# Designing a minibinder for Massilia hemerythrin

The target is hemerythrin from Massilia: MASTGKNEDGPADALALLRTDHEQVRLLFAQYEGLRGLEDAEEMMAELVDDLCDALVIHTMIEEELFYPALRAATGDDELFDDAELEHAGARELVSQLEVMYPGDEHFDATLAVLAEEMAHHMAQEEGEVFELARACGLDLAALGQRLALRRAQLDEDLSAPPAFDAAIDTAAPHEGRRTPPRAPD

The starting design is an 88-residue minibinder: HKKKDDEEEEEEEEKKSLEEQLDYLASKFEKQLKRLEFLIALLEKAEEEGDDDEEDIERVEEWIEEYIEILEDLAKKYEERAEELEAL

Modelled complex:
Amino acid sequence: MASTGKNEDGPADALALLRTDHEQVRLLFAQYEGLRGLEDAEEMMAELVDDLCDALVIHTMIEEELFYPALRAATGDDELFDDAELEHAGARELVSQLEVMYPGDEHFDATLAVLAEEMAHHMAQEEGEVFELARACGLDLAALGQRLALRRAQLDEDLSAPPAFDAAIDTAAPHEGRRTPPRAPD
Amino acid sequence: HKKKDDEEEEEEEEKKSLEEQLDYLASKFEKQLKRLEFLIALLEKAEEEGDDDEEDIERVEEWIEEYIEILEDLAKKYEERAEELEAL
Repeated sequence: MASTGKNEDGPADALALLRTDHEQVRLLFAQYEGLRGLEDAEEMMAELVDDLCDALVIHTMIEEELFYPALRAATGDDELFDDAELEHAGARELVSQLEVMYPGDEHFDATLAVLAEEMAHHMAQEEGEVFELARACGLDLAALGQRLALRRAQLDEDLSAPPAFDAAIDTAAPHEGRRTPPRAPD
Repeated sequence: HKKKDDEEEEEEEEKKSLEEQLDYLASKFEKQLKRLEFLIALLEKAEEEGDDDEEDIERVEEWIEEYIEILEDLAKKYEERAEELEAL
């Protein structure tokens, strides 16, 4: 018998994939709200907010790299997607602030509340107007969905996967490469 | 004596909280450093493939700047929390 699982009864197209991302984001915000006010929940809240930030970074990246450019090209509507990218920039600014905070820090709850409100508005607008435009513009949404899924999986692995961290980052040994990642500050 | 026990318990609890924050900030710094490394490699690849990806290059450059700022802020926050712990 059908469970209350996600709507996975057909091949995922771009819109189904992005709606699933939106549902994950909504779930993470709801989970945070369930932890708010509980004693000794700070580590769980920190991990939850870290997951939320990761989900938003990956979601906005695939939209800006693949989804929006396809829609701009198919529809010619630059203003709509300029506005969407400005909303993403605002969300990423709030994410950047949260990335350096810990629950209980001044403004932590307020910053997260503003992010939740802005993302709720953004996702609702996207699921209405942008998704309707996407269905009407002649794009192969199944093919676009496959590209989004592959890119999301790649980004999820590359950005969110835990490092094999042990010795490589903590070593004081000098490096010999001509091009190296930035070092930790002294 | 009851007041002093409460103050020692509060200080011990604050110490544990600061130690937990320091561990989290260090782990976060590692994670964001890996993201910066990924973005730098992505930029190098995009520059090798030509200017057809000019918009993508600018986007990646902006992301790199954001992660550099995150790393700087994490290091500063780590130092501040470490000083608070040492003062206890």

All structures here are computed rather than measured, so read every effect on binding as a prediction.

1. Would Y67R strengthen the binder's grip on the target? No, the predicted grip weakens. Tyr67, on the binder's second helix, only grazes the target's Val57, and arginine makes an equally faint contact with Ser96 instead. The binder shifts and picks up contacts with the target's Pro163, Pro181 and Pro182, but its Arg35 loses a hydrogen bond to the backbone of the target's Leu159. That loss may outweigh the gains. The starting design remains the baseline.

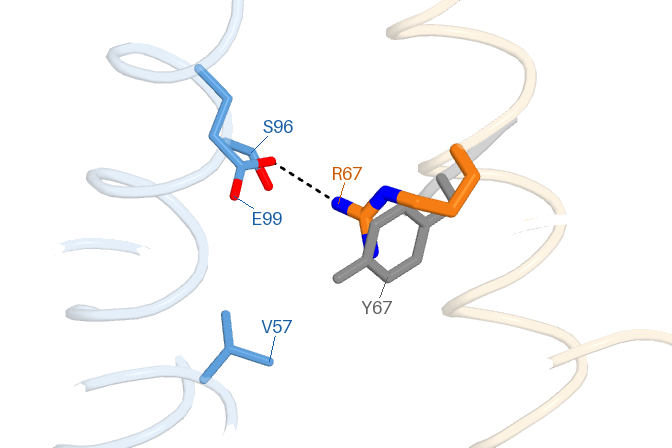
Y67R near the target's Val57, Ser96 and Glu99, with the old side chain in gray, the new one in orange and target residues in blue. Dashes in these pictures mark polar contacts in a single prediction; a bond that most other predictions lack is treated as absent in the text.

2. Would K77Y count as an affinity-maturing change? No, predicted affinity falls sharply. Lys77, on the binder's second helix, forms a salt bridge with the target's Asp105 and a hydrogen bond to the backbone of Val100. With tyrosine there, the binder has no reliable modeled placement. A rigid, neutral ring probably cannot replace a flexible chain whose positive tip serves both partners.

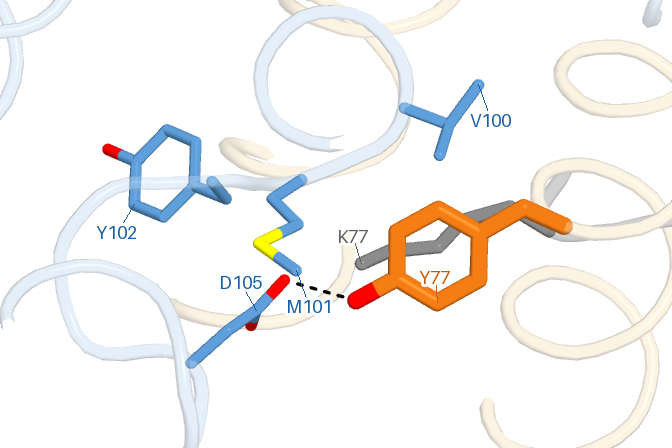
K77Y with the target's Val100, Met101, Tyr102 and Asp105.

3. Should Q21L be a priority when choosing which binders to make? No, predicted binding drops steeply. Gln21, on the binder's first helix, rests against Tyr102 in a target loop. Leucine might seem a natural partner for an aromatic ring, yet the variant finds no dependable position on the target. Glutamine's reach or polar tip may matter, though its one contact does not explain so large a loss.

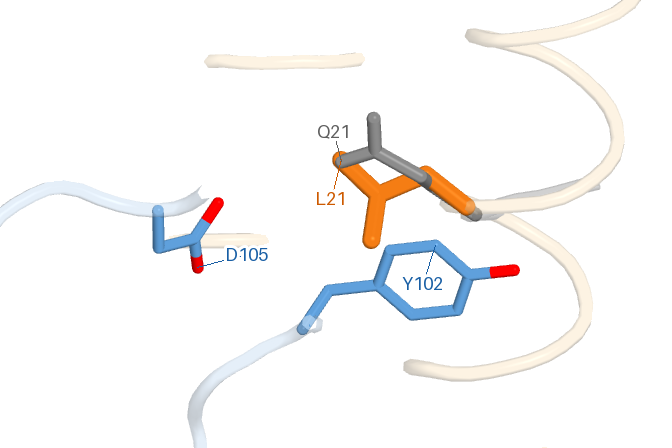
Q21L laid onto the baseline's pose, beside the target's Tyr102 and Asp105.

4. Would I70R tighten the binder's hold? No, the predicted hold is far weaker. Ile70, on the binder's second helix, sits against the target's Ser96 and Glu99. Arginine could in principle pair with that glutamate, but the modeled complex becomes too uncertain to read. The binder's Lys28 and Arg35 already pair with Glu99, so this spot probably needs compact, nonpolar packing more than another positive charge.

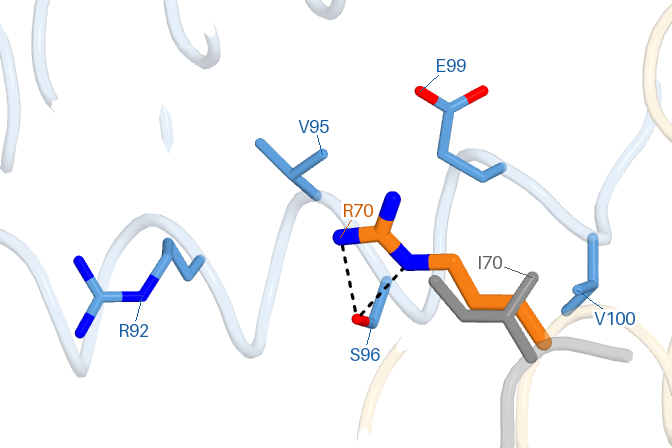
I70R among the target's Arg92, Val95, Ser96, Glu99 and Val100.

5. Would R35H mature the binder's affinity? No, it erodes predicted affinity severely. From the binder's first helix, Arg35 forms salt bridges with the target's Asp54 and Glu99, lies against Leu159 and donates a hydrogen bond to its backbone. The histidine variant has no convincing docked arrangement. Histidine is shorter and mostly uncharged at neutral pH, so it is unlikely to tie those three target residues together.

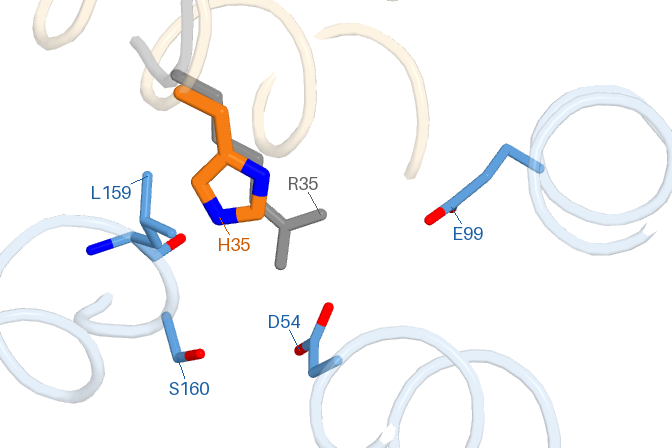
R35H laid onto the baseline's pose, with the target's Asp54, Glu99, Leu159 and Ser160.

6. Does W63Y deserve a place near the top of the list to make? Not particularly, as predicted binding is essentially unchanged. Trp63, on the binder's second helix, leans on the target's Met61. Tyrosine keeps that contact, reaches Arg92 and forms a hydrogen bond with Glu64. The binder also moves, and its Glu66 pairs with the target's Arg92. Either ring seems adequate against the methionine, and the added contacts bring no clear benefit, so the baseline keeps Trp63.

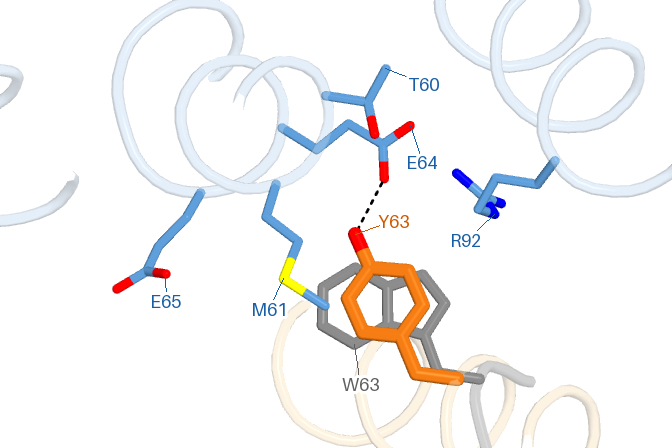
W63Y with the target's Thr60, Met61, Glu64, Glu65 and Arg92.

7. Would L25F give the binder a firmer grip? Yes, it strengthens predicted binding. Leu25, on the binder's first helix, only brushes the target's Val100, whereas phenylalanine settles against both Val100 and Met101. The larger ring plausibly fills space beside these nonpolar residues that leucine leaves open. The binder adjusts its position too, letting its Arg81 form a salt bridge with the target's Asp105. L25F becomes part of the baseline.

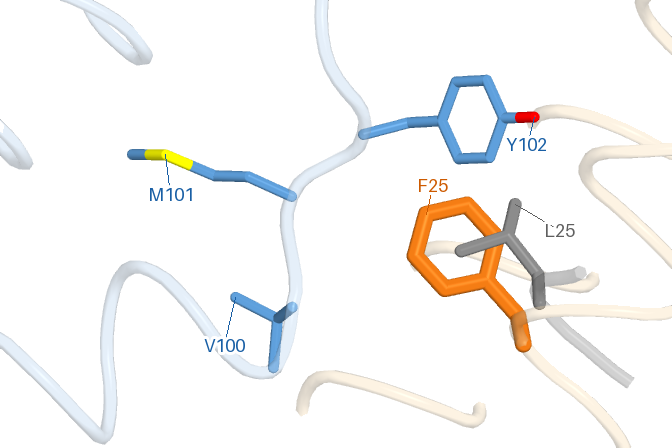
L25F beside the target's Val100, Met101 and Tyr102.

8. Would F29Y be considered a step up in affinity? No, predicted affinity stays flat. Neither phenylalanine nor tyrosine at this position on the binder's first helix keeps a lasting contact with the target, so the added hydroxyl has no evident partner there. A shift of the binder brings its Glu66 near the target's Glu93, but these like charges carry no clear overall cost. Phe29 stays.

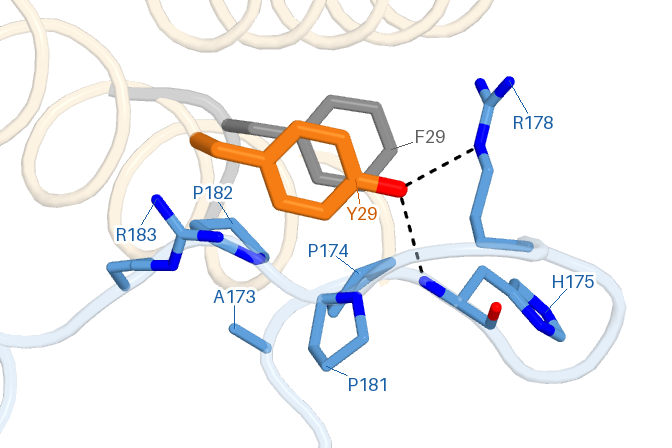
F29Y with the target's Ala173, Pro174, His175, Arg178, Pro181, Pro182 and Arg183.

9. Is Y24H worth prioritizing? No, binding is predicted to fall. Tyr24, on the binder's first helix, spans the target's Ala46 and Tyr102. Histidine keeps the contact with Tyr102 but lets go of Ala46. The smaller, more polar ring appears to cover less of this patch in the present complex, which could account for the decline.

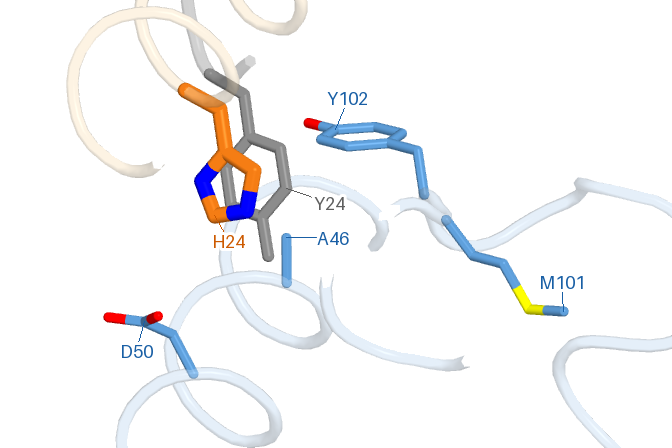
Y24H with the target's Ala46, Asp50, Met101 and Tyr102.

10. Would Q21F strengthen the binder's attachment? No, the predicted attachment is much weaker. The binder's Gln21 lies against the target's Tyr102, and phenylalanine might be expected to stack on that ring. Instead, as with leucine, no trustworthy complex emerges. Two differently shaped hydrophobic residues now give the same result, suggesting that a nonpolar surface is no substitute for glutamine here.

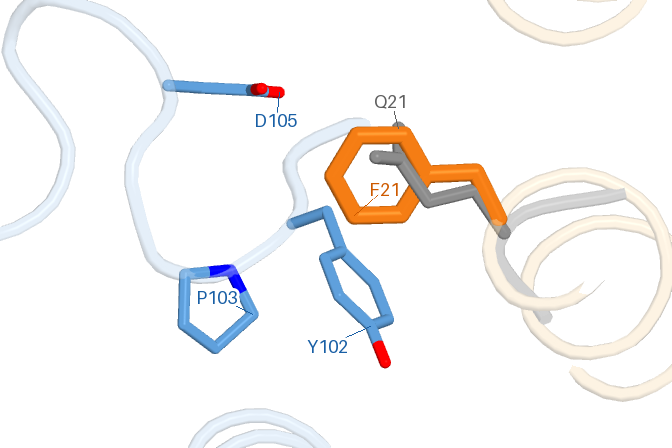
Q21F laid onto the baseline's pose, near the target's Tyr102, Pro103 and Asp105.

11. Would F25Y qualify as affinity maturation? No, it lowers predicted affinity. The binder's Phe25 fits against the target's Val100 and Met101. With tyrosine the binder is displaced, and the ring only skims Val100, Met101, Tyr102 and Asp105. The hydroxyl probably adds length and polarity that this site cannot comfortably take. Of the three residues tried, only phenylalanine makes close contact.

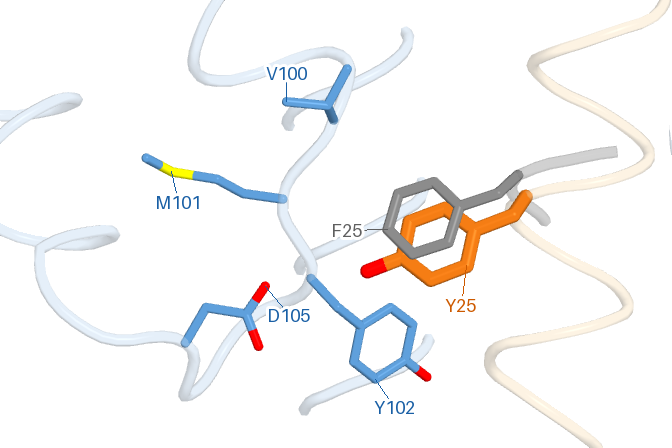
F25Y with the target's Val100, Met101, Tyr102 and Asp105.

12. Should Q21N move to the front of the queue? No, predicted binding declines, though less than with leucine or phenylalanine. Asparagine keeps glutamine's amide and still meets the target's Tyr102, but it is one carbon shorter. The binder repositions, and its Arg35 loses the salt bridge to the target's Glu99. Together, the three substitutions suggest that both the amide and its reach matter at position 21.

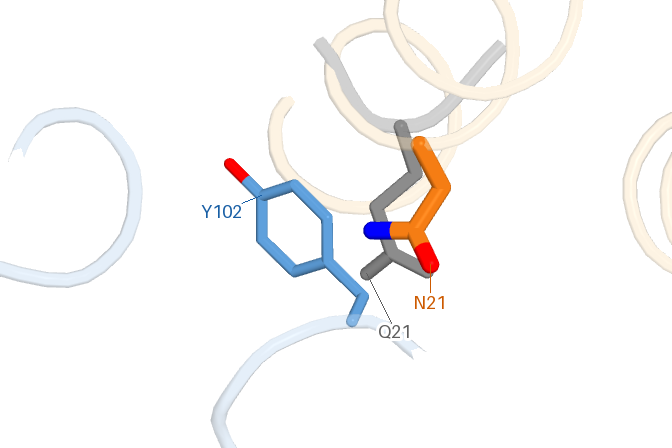
Q21N beside the target's Tyr102.

13. Would R59N improve the binder's grip? No, the modeled grip loosens. Arg59, on the binder's second helix, forms a salt bridge with the target's Glu64, while the short, neutral asparagine makes no sustained contact with the target. The binder's Trp63 gains a contact with the target's Val57, but this apparently does not make up for losing a long, positive side chain beside an acidic one.

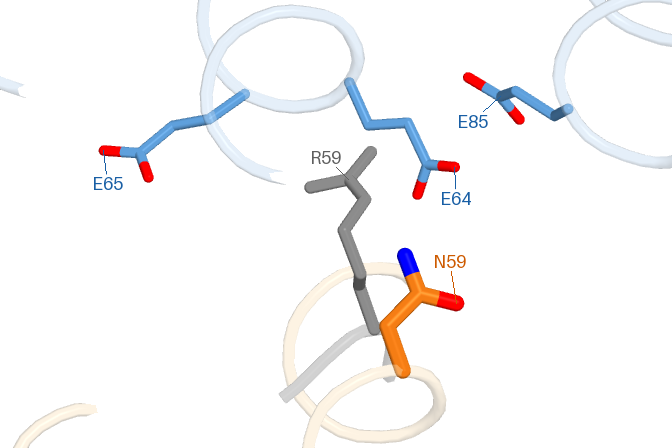
R59N with the target's Glu64, Glu65 and Glu85.

14. Would L42E be an affinity-maturing mutation? Yes, predicted affinity rises. Leu42, on the binder's first helix, has no consistent contact with the target. Glutamate forms a salt bridge with the target's Arg151, putting an idle position to work. It also comes near the target's negatively charged Glu65, but the attraction seems to outweigh that repulsion. L42E joins L25F in the baseline.

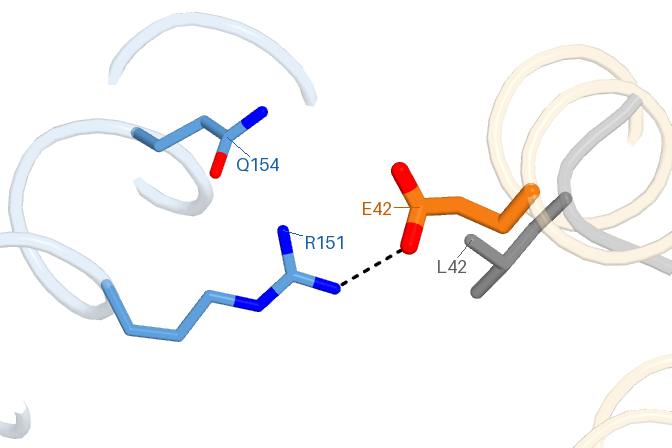
L42E with the target's Arg151 and Gln154.

15. Should Y24H be prioritized now that the baseline carries L42E? There is no particular reason to, since predicted binding holds about level. This time histidine keeps both of tyrosine's target contacts, Ala46 and Tyr102, which may explain the difference from trial 9. Elsewhere, the binder's Lys28 and Lys34 gain hydrogen bonds to the target's backbone at Glu99 and Ala161, respectively. Against that, the binder's Phe25 loses a contact it has with the target's Tyr102 in this baseline, and its Lys31 and Lys77 lose their salt bridges to the target's Asp50 and Asp105. Tyr24 is retained.

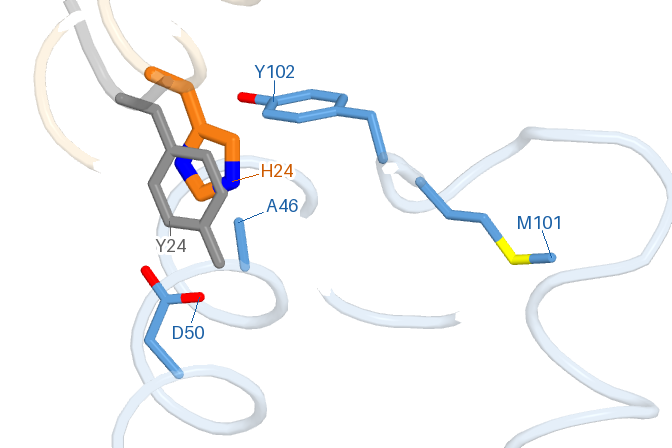
Y24H in the design carrying L42E, with the target's Ala46, Asp50, Met101 and Tyr102.

16. Would L74K help the binder hold the target more tightly? No, predicted binding weakens greatly. Leu74, on the binder's second helix, nestles against the target's Val100. Lysine still touches Val100, and adds contact with Glu99 and a hydrogen bond to its backbone. The binder shifts, bringing its Arg35 against the target's Val57 and its Trp63 against Glu64, but Arg35 loses its hydrogen bond to the target's Leu159 backbone. That loss, along with the cost of putting a charge at a nonpolar contact, probably outweighs the new interactions.

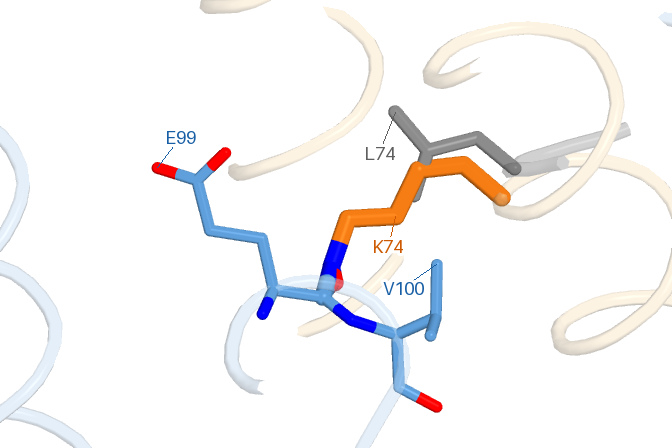
L74K with the target's Glu99 and Val100.

17. Would R81K mature affinity? No, predicted affinity stays about where it is. Arg81, on the binder's second helix, pairs with the target's Asp105, whereas lysine has no stable target contact despite its matching charge. The binder's Phe25 and Asp73 also lose touch with the target's Tyr102 and Val100, respectively. These contacts appear dispensable, perhaps because the binder's Lys77 also pairs with Asp105. The baseline keeps Arg81.

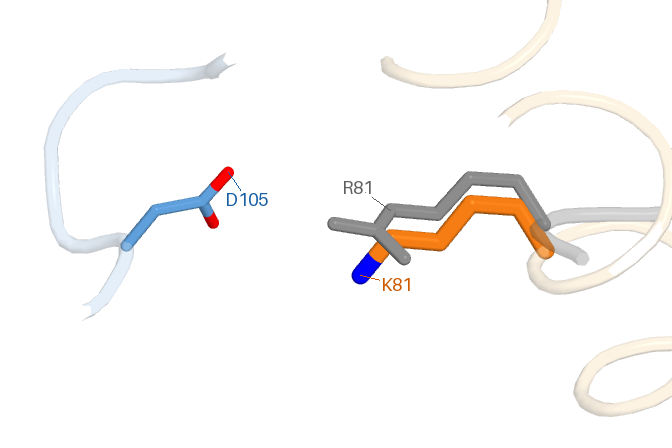
R81K near the target's Asp105.

The best design overall carries L25F and L42E. It has a confidently modeled interface and is predicted to bind far better than the starting design.

Its sequence is: HKKKDDEEEEEEEEKKSLEEQLDYFASKFEKQLKRLEFLIAELEKAEEEGDDDEEDIERVEEWIEEYIEILEDLAKKYEERAEELEAL

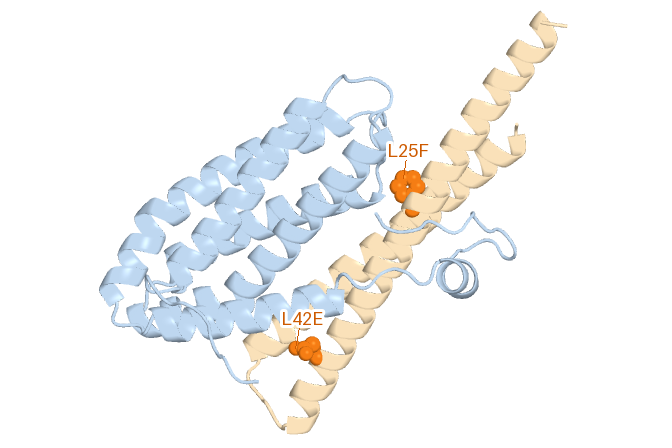
The final complex, with the target in pale blue, the binder in pale orange and the side chains that differ from the start as orange spheres.

So what does this target want from a binder? The predictions favor positive side chains facing its acidic residues. The binder's Arg35 is central, linking the target's Asp54, Glu99 and Leu159, with Lys77 meeting Asp105 and Arg59 reaching Glu64. The binder's Lys28 and Lys31 add salt bridges, though neither is mutated here. Opposite the target's Arg151, the preferred charge reverses, and glutamate is favored at binder position 42.

Around the target's Ser96 to Met101, the predictions favor well-fitted nonpolar residues: Phe25, Ile70 and Leu74 on the binder. Beside the target's Tyr102, they favor glutamine at binder position 21, and tyrosine at 24 is the safer choice over histidine. There is more freedom at binder positions 29 and 63, which tolerate tyrosine, and at 81, which tolerates lysine.

The changes that the predictions disfavor are hydrophobic or shorter residues at binder position 21, a hydroxyl on the ring at 25, arginine at 67, positive charge at 70 or 74, and neutral replacements at 35, 59 or 77. Extra contacts alone are a poor guide, especially when they come at the expense of those that Arg35 already makes.